The target, an Hpt domain-containing protein from Aliikangiella (possibly one domain of it), had the sequence: MSELLDEQVVNELKDIMGDDLGVLMETFITDSHDKINELESIIYGADNDAIRRLAHSLKGSSKNIGANQLADKCERLEHDARNEKLGDRQAYFDAICESFDLTKTGIEGLLQS

The 91-residue minibinder began as: NKLLDILAKALEGIMDKKKSKRLKRLVAKLPADFQLQNLIFVKKAIKDYKENGKKKISKEEFEEMLIDAVIDKIVEAFELDEPVAKEVMAQ

Predicted starting complex, target first:
């Protein structure tokens, strides 16, 4: 199990979801991808509350499936948007995209086993 | 929506159809991250009920407890006053 997916969370999800684990994870990937596309469209904008809400949503979904690194990246963006202290906007977006790509790869490996 | 289909399937034989449709409708009003959270919660509760709870509470008690627990999670998620949230969800 990679560091990107919390082994304890994933093992619990396997027990709870059974055969539905694949659909849960595919839904997470699709929804997260859509939210990252939305983030790209607003990240340079002035609406810090919209950025905060989107980051909060991604953080919540990521924690639910054990994607702690992605959740941490989203938390940093949410925190800085809430406090009106957004720095390098490209850096936030790139960090989230990179962690999502790694998380997606981890999920695909998990479902193929 | 695939998550809502999974929810409906999980409730078959556990919750009567009217209450199941109500619960599905409540979860459907939530953003996707809360739909994920509620699906995981509901499936866990059903698993625990099947394994441990049938000897301790009736099906009707489990149904009420489950609906109330989901409503409580919705209130927490939207930071609404619990009475107001229950009134909205009762519609």
């Amino acid at each position: 199990m990679s560091e990107l997916l919390d082994e304890q969370v994933v093992n619990e999800l396997k027990d709870i979801m059974g055969d539905d684990l694949g659909v849960l994870m595919e839904t997470f990937i699709t929804d997260s991808h859509d939210k990252i596309n939305e983030l790209e469209s607003i990240i340079y904008g002035a609406d810090n509350d919209a950025i905060r809400r989107l980051a909060h949503s991604l953080k919540g979904s990521s924690k639910n499936i054990g994607a702690n690194q992605l959740a941490d990246k989203c938390e940093r963006l949410e925190h800085d948007a809430r406090n009106e202290k957004l720095g390098d906007r490209q850096a936030y977006f790139d960090a989230i995209c990179e962690s999502f790509d790694l998380t997606k790869t981890g999920i695909e490996g998990l479902l193929q086993s | 929506n695939k998550l809502l289909d999974i929810l409906a399937k999980a409730l078959e034989g556990i919750m009567d159809k009217k209450k199941s449709k109500r619960l599905k409708r409540l979860v459907a009003k939530l953003p996707a991250d809360f739909q994920l959270q509620n699906l995981i919660f509901v499936k866990k509760a059903i698993k625990d009920y099947k394994e441990n709870g049938k000897k301790k509470i009736s099906k009707e008690e489990f149904e009420e407890m489950l609906i109330d627990a989901v409503i409580d999670k919705i209130v927490e998620a939207f930071e609404l006053d619990e009475p107001v949230a229950k009134e909205v969800m009762a519609q």

The site lay on the target's helices. Nonpolar L13, I16, M17, V23, L24 and F28 were accompanied by acidic E12, D15, D20 and D31, basic K35, and T27, S57, G60, S61 and N64. The binder met this surface with helices 1 and 3. All structures and changes in binding came from computation, not measurement. Each step edited the parent sequence, the best design up to that point.

## Step 1: I40M and K43L

Binder I40 rested on target L13 and L24, while binder K43 lay across target I16 and M17 and formed a salt bridge with D20. Here the edits sharply lowered predicted binding. No reliable pose emerged. Losing the salt bridge was a plausible cause, though the methionine could not be cleared.

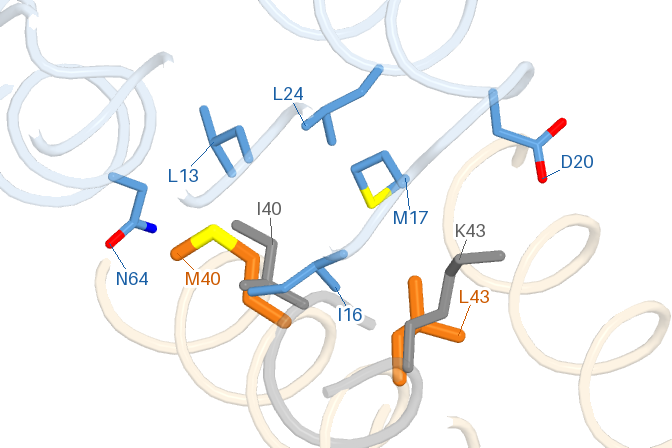
I40M and K43L beside target L13, I16, M17, D20 and L24, with old side chains gray, new ones orange and target residues blue. Only one of the repeated predictions is pictured each time, with dashes for its possible hydrogen bonds; only those that persist from model to model count as bonds in the text.

## Step 2: I6V and A32L

Binder I6 packed against target D20 and V23, and A32 only grazed target D31. Given these edits, the binder was expected to bind better, and both were carried forward. V6 kept the same partners, while L32 settled against target T27 and D31. The longer side chain probably covered surface that alanine could not reach, although the edits were not separated here.

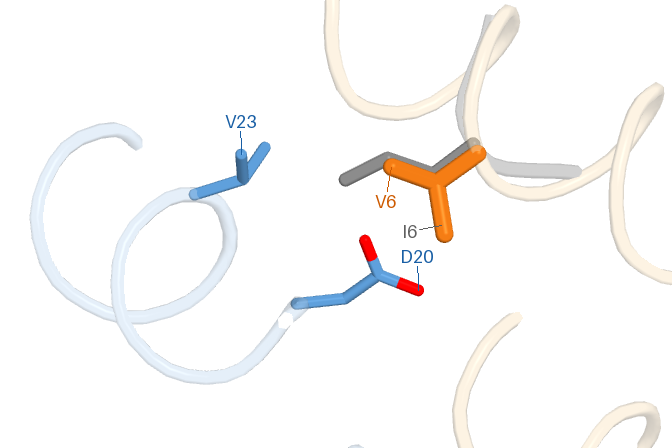
I6V beside target D20 and V23.

## Step 3: V6P and L36N

Binder V6 touched target D20 and V23, and L36 rested on target L24. The variant, modelled in complex, seemed no different as a binder and was not kept. P6 lost target V23, while N36 packed against target L24 and T27 and hydrogen-bonded to the L24 backbone. Binder D33 gained a salt bridge to target K35 but also neared the like-charged D31. Gains and losses may have cancelled.

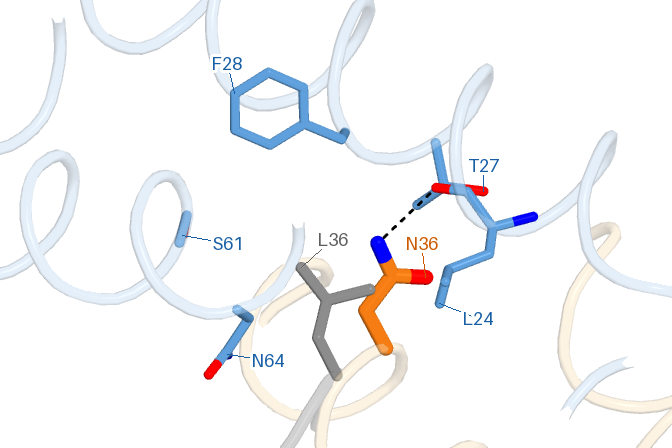
L36N beside target L24, T27, F28, S61 and N64.

## Step 4: L3K, K43E and K44W

Binder L3 covered target L24 and T27, K43 paired with target D20, and K44 leaned on target I16. Swapped into the parent sequence, the edits severely impaired predicted binding. The complex could not be modelled with confidence. Glutamate at 43 would have faced another acid, and lysine at 3 would have brought charge to a nonpolar contact, so there were several suspects.

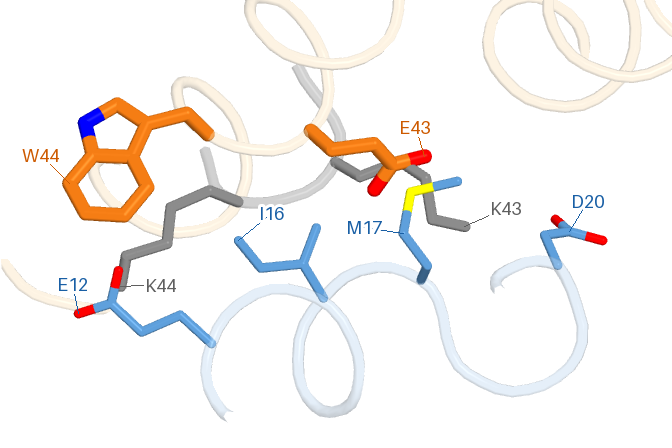
K43E and K44W beside target E12, I16, M17 and D20.

## Step 5: K2P, L39F and I40M

Binder K2 brushed target V23, L39 lay on target M17, and I40 on target L13 and L24. Introducing the three edits greatly lowered computed affinity. The new residues retained those partners, and M40 also reached target N64, but binder K43 lost its packing against target I16. The reshaped side chains may have unsettled this patch; the contacts hardly explained so large a fall.

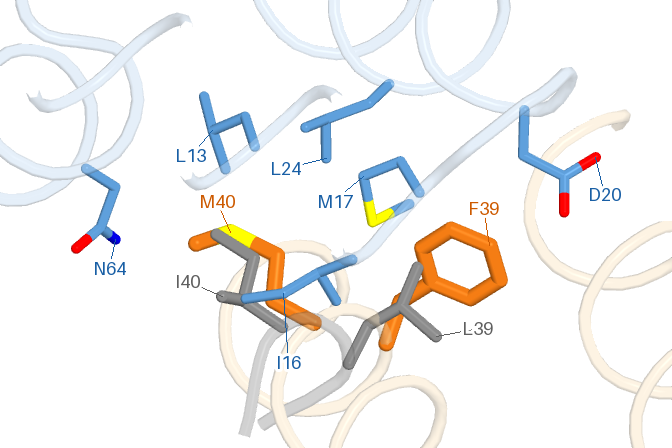
I40M and L39F beside target L13, I16, M17 and L24.

## Step 6: K2I, L3F and K44R

Binder K2 skimmed target V23, L3 sat on target L24 and T27, and K44 on target I16. With these edits in place, the binder was predicted to fall far short of the parent sequence. Yet I2 packed against target V23, F3 kept both partners, and R44 added a salt bridge to target E12. Binder V6 lost target V23, hinting that helix 1 fitted less well, but the cause remained uncertain.

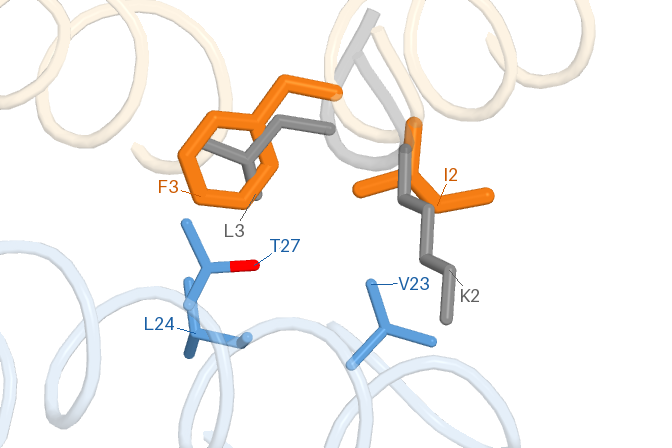
L3F and K2I beside target V23, L24 and T27.

## Step 7: D33S and Q37E

Binder D33 hydrogen-bonded to target S57, packed against S61 and made a backbone hydrogen bond with N64. Binder Q37 scarcely met target N64. Here the edits kept predicted binding steady, and the parent sequence stayed. S33 lost only the bond to target S57, and E37 remained peripheral. That bond seemed dispensable, unless the second edit compensated for it.

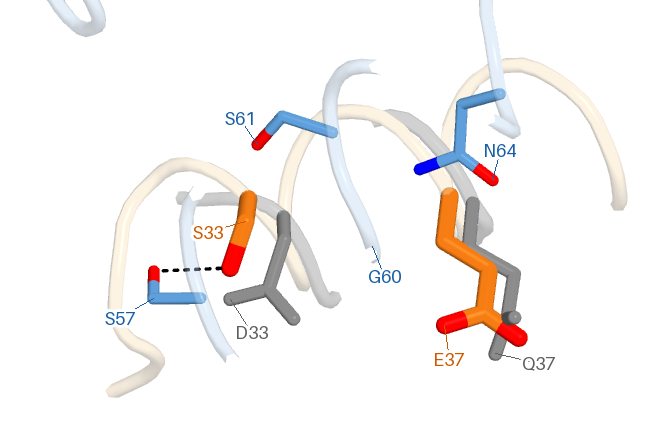
D33S and Q37E beside target S57, G60, S61 and N64.

## Step 8: L32W, K43R and K44R

Binder L32 lay against target T27 and D31, K43 against target I16, M17 and D20, and K44 against target I16. Given these larger residues, the binder was expected to bind far worse. W32 reached target F28, R43 kept its salt bridge and added hydrogen bonds to the target's I16 and M17 backbone, and R44 exchanged target I16 for E12. Binder L3 lost target L24, so the added bulk may have displaced helix 1. Extra contacts did not ensure a better fit.

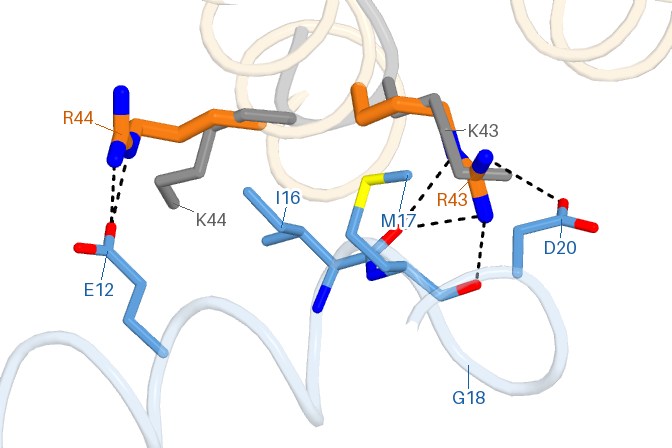
K43R and K44R beside target E12, I16, M17 and D20.

## Step 9: V6I, D33I and I40R

Binder V6 touched target D20 and V23, D33 met target S57, S61 and N64, and I40 covered target L13 and L24. The modelled variant seemed a much weaker binder, and its placement was uncertain. Isoleucine had already been accommodated at position 6, so suspicion fell on the nonpolar branch at 33, facing serines, or the broad arginine head at 40.

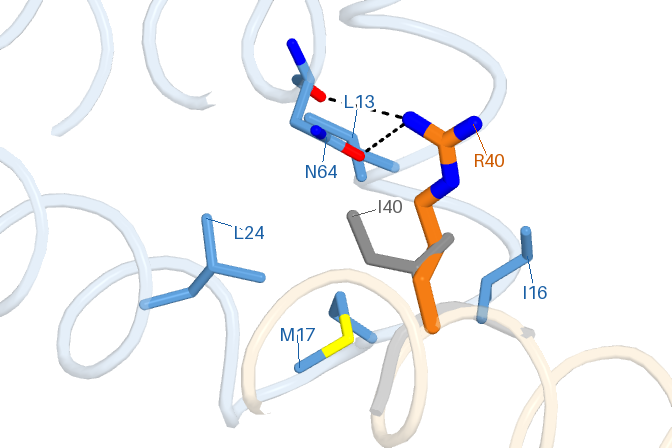
I40R beside target L13, I16, M17, L24 and N64.

## Step 10: D33E

Binder D33 was hydrogen-bonded to target S57, with further contacts to S61 and N64. Swapped into the parent sequence, glutamate boosted predicted binding and was carried forward. E33 preserved these interactions, added packing against target S57 and G60, and formed a salt bridge with target K35. The charge was unchanged, so the gain probably came from the reach of one extra methylene. Packing may have mattered more than the bridge, which aspartate had also formed in steps 3 and 6.

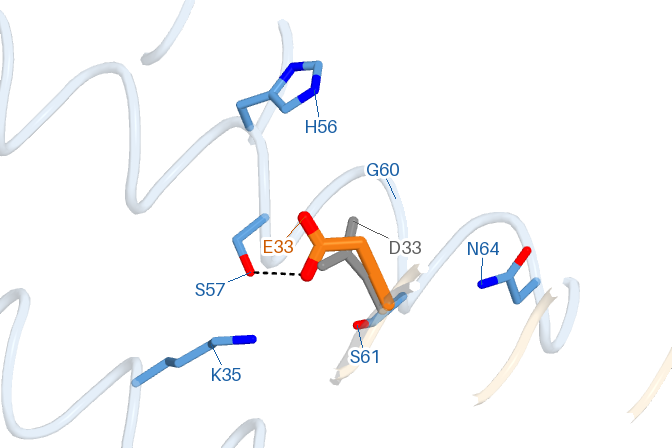
D33E beside target K35, S57, G60, S61 and N64.

## Step 11: Q37L and K44N

Binder Q37 lay just within reach of target N64, and K44 rested on target I16. Introducing the pair lowered computed affinity. L37 still made little contact, and N44 still touched target I16. Removing a positive charge near the target's acidic E12 and D15 may have been costly, although no salt bridge was lost and the leucine could have contributed.

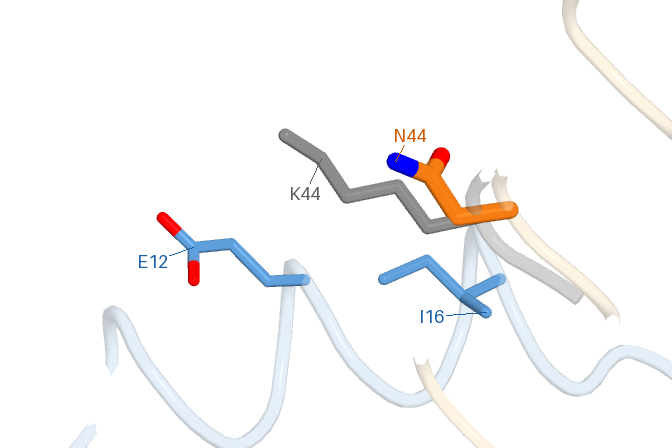
K44N beside target E12 and I16.

## Step 12: V6K, L32K and K44I

Binder V6 packed against target D20 and V23, L32 against target T27 and D31, and K44 against target I16. With these edits, the binder appeared in the model to underperform the parent sequence badly. All those contacts survived, and K6 gained a salt bridge to target D20. However, binder L3 lost target L24, and binder E33 approached the like-charged target D31. One new ion pair apparently could not offset a disturbed fit.

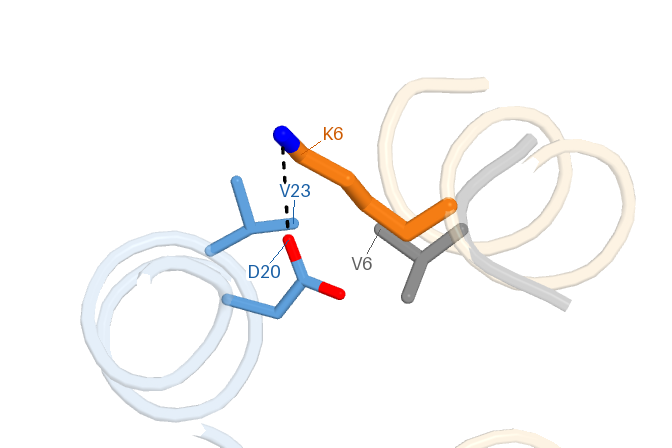
V6K beside target D20 and V23.

## Step 13: Q37E

Binder Q37 made only glancing contact with target N64. Here the edit left predicted binding about the same and was not adopted. E37 was equally marginal, suggesting that the position contributed little. This also made it less likely that Q37E had masked a loss from D33S in step 7.

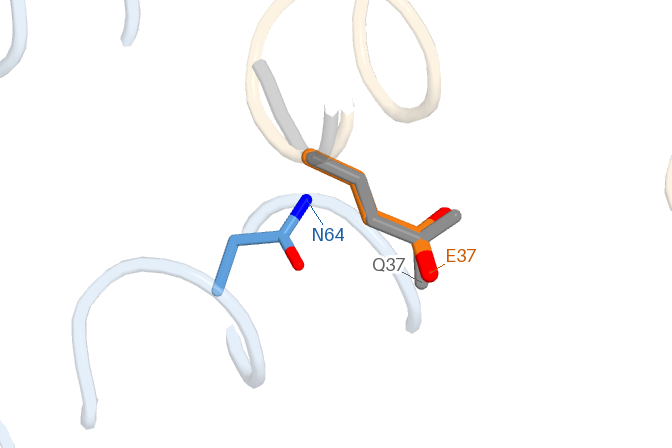
Q37E beside target N64.

## Step 14: I40K and K43A

Binder I40 rested on target L13 and L24, and K43 spanned target I16 and M17 to pair with D20. Given both edits, the binder was expected to bind much worse. K40 kept target L13, left L24 and hydrogen-bonded to the N64 backbone. A43 touched only target I16. The lost salt bridge and M17 packing offered a likely explanation, though the lysine's share was unknown.

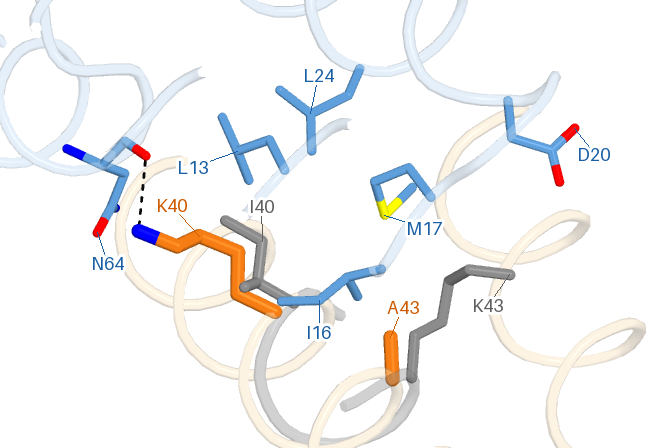
I40K and K43A beside target L13, I16, M17, D20, L24 and N64.

## Step 15: L11I and L32M

Binder L11 had no lasting contact with the target, while L32 lay against target T27 and D31. The modelled variant seemed about as good a binder as the parent sequence, which was retained. I11 stayed out of the interface, and M32 kept both partners. Methionine, similar to leucine in size and nonpolar character, apparently covered the same surface.

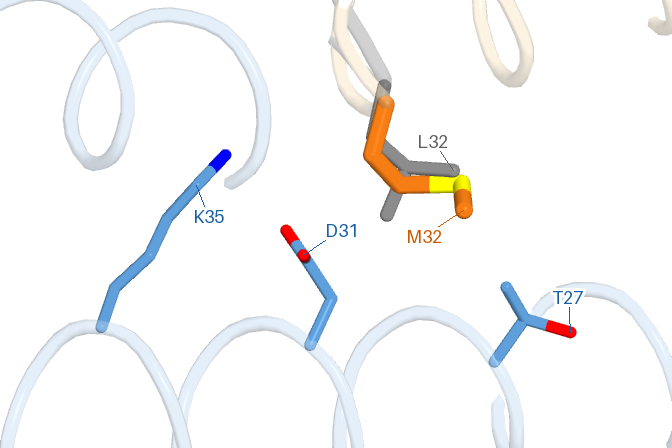
L32M beside target T27, D31 and K35.

## Step 16: I40K, K44R and V75I

Binder I40 touched target L13 and L24, K44 touched target I16, and V75, in helix 4, had no regular target partner. Swapped into the parent sequence, the edits boosted predicted binding, and all three were carried forward. K40 packed against target L13 and I16 and hydrogen-bonded to both the backbone and side chain of N64. R44 kept target I16 and formed salt bridges with E12 and D15, while I75 remained outside the interface.

Both basic residues probably laid their hydrocarbon stems on nonpolar surface while their tips found polar partners. Neither earned sole credit, and each had appeared in much poorer variants. The contrast with step 14 did point toward K43A as the liability there.

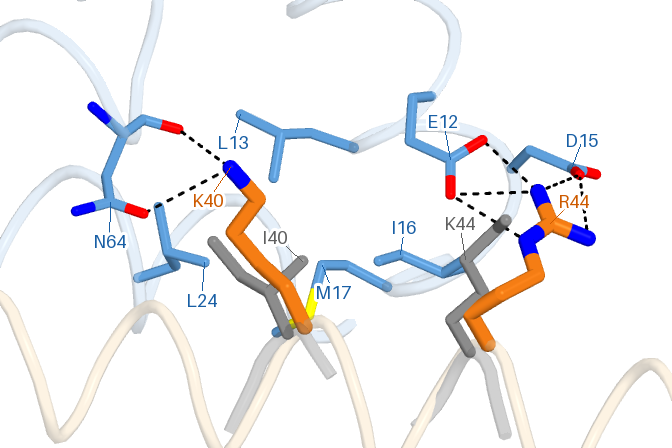
I40K and K44R beside target E12, L13, D15, I16 and N64.

## Step 17: K2V, K40N and K43M

Binder K2 grazed target V23, K40 linked target L13 and I16 to N64, and K43 met target I16, M17 and D20. Introducing the edits cut computed affinity steeply. V2 packed against target V23, but N40 kept only target I16 and M43 only target M17. Binder L3 also lost target L24. Giving up the hydrogen bonds and salt bridge together probably accounted for much of the decline.

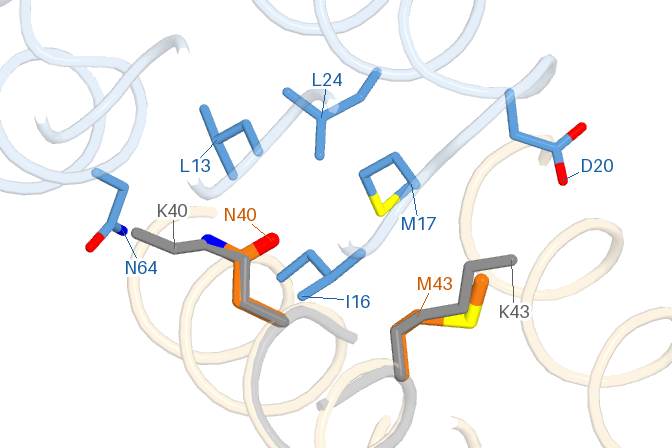
K40N and K43M beside target L13, I16, M17, D20 and N64.

## Step 18: V6I

Binder V6 sat against target D20 and V23. With isoleucine restored, the binder was predicted to match the parent sequence, and valine stayed. I6 had the same partners, so the extra carbon seemed immaterial. Although the background had changed, this suggested that A32L had supplied the gain in step 2.

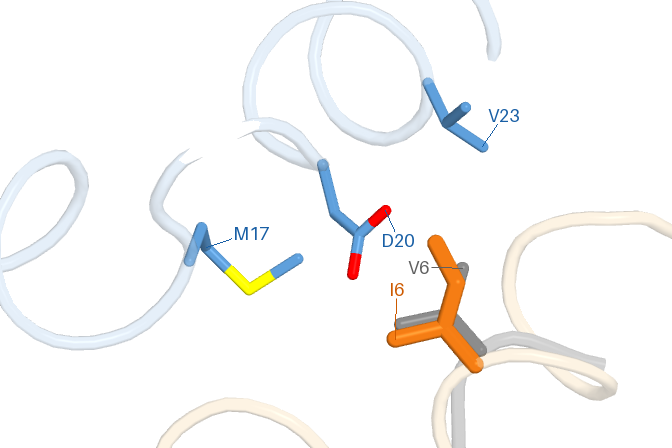
V6I beside target M17, D20 and V23.

## Step 19: L36D

Binder L36 nestled among target L24, S61 and N64. Here the single edit drastically lowered predicted binding, leaving no dependable pose. The similarly sized but neutral asparagine had been tolerated alongside V6P in step 3. The likely problem was therefore charge, since a carboxylate buried against target L24 would shed water without finding a positive partner.

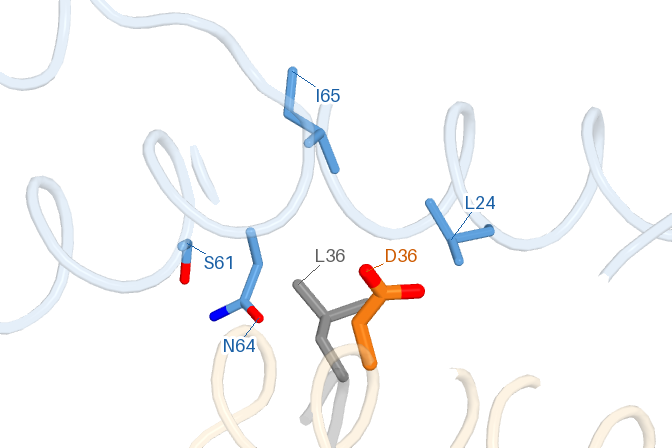
L36D laid onto the parent sequence's pose, beside target L24, S61, N64 and I65.

## What the target asked of a binder

The best design came from step 16 and carried I6V, A32L, D33E, I40K, K44R and V75I. It had a confidently modelled interface and was predicted to bind far better than the starting design.

Its sequence was: NKLLDVLAKALEGIMDKKKSKRLKRLVAKLPLEFQLQNLKFVKRAIKDYKENGKKKISKEEFEEMLIDAVIDKIIEAFELDEPVAKEVMAQ

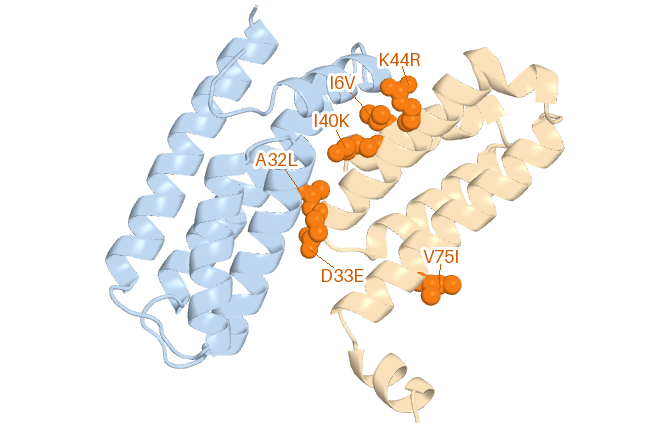
The whole final complex, with the target pale blue, the binder pale orange and side chains that differ from the start as orange spheres.

The predictions favored moderately sized nonpolar side chains over the target's M17, V23, L24 and T27: leucine at binder positions 3, 36 and 39, valine or isoleucine at 6, and leucine or methionine at 32. At binder position 33 they favored glutamate, long enough to lie along target S57, G60 and S61. Binder position 37 accepted glutamine or glutamate.

Around target I16 and the neighboring acids, they favored long basic side chains. Binder K40 reached target N64, K43 paired with target D20, R44 with target E12 and D15, and the untested K47 with target D15. Every variant that replaced K43, even with arginine, was predicted to be far worse, although each carried other edits.

The clearest thing to avoid was negative charge at binder position 36. Aromatic residues at 3, 32, 39 or 44 and methionine at 40 were also disfavored, though only in combination with other edits. New contacts were a poor guide by themselves, since several variants gained them while losing existing packing and fell in predicted binding.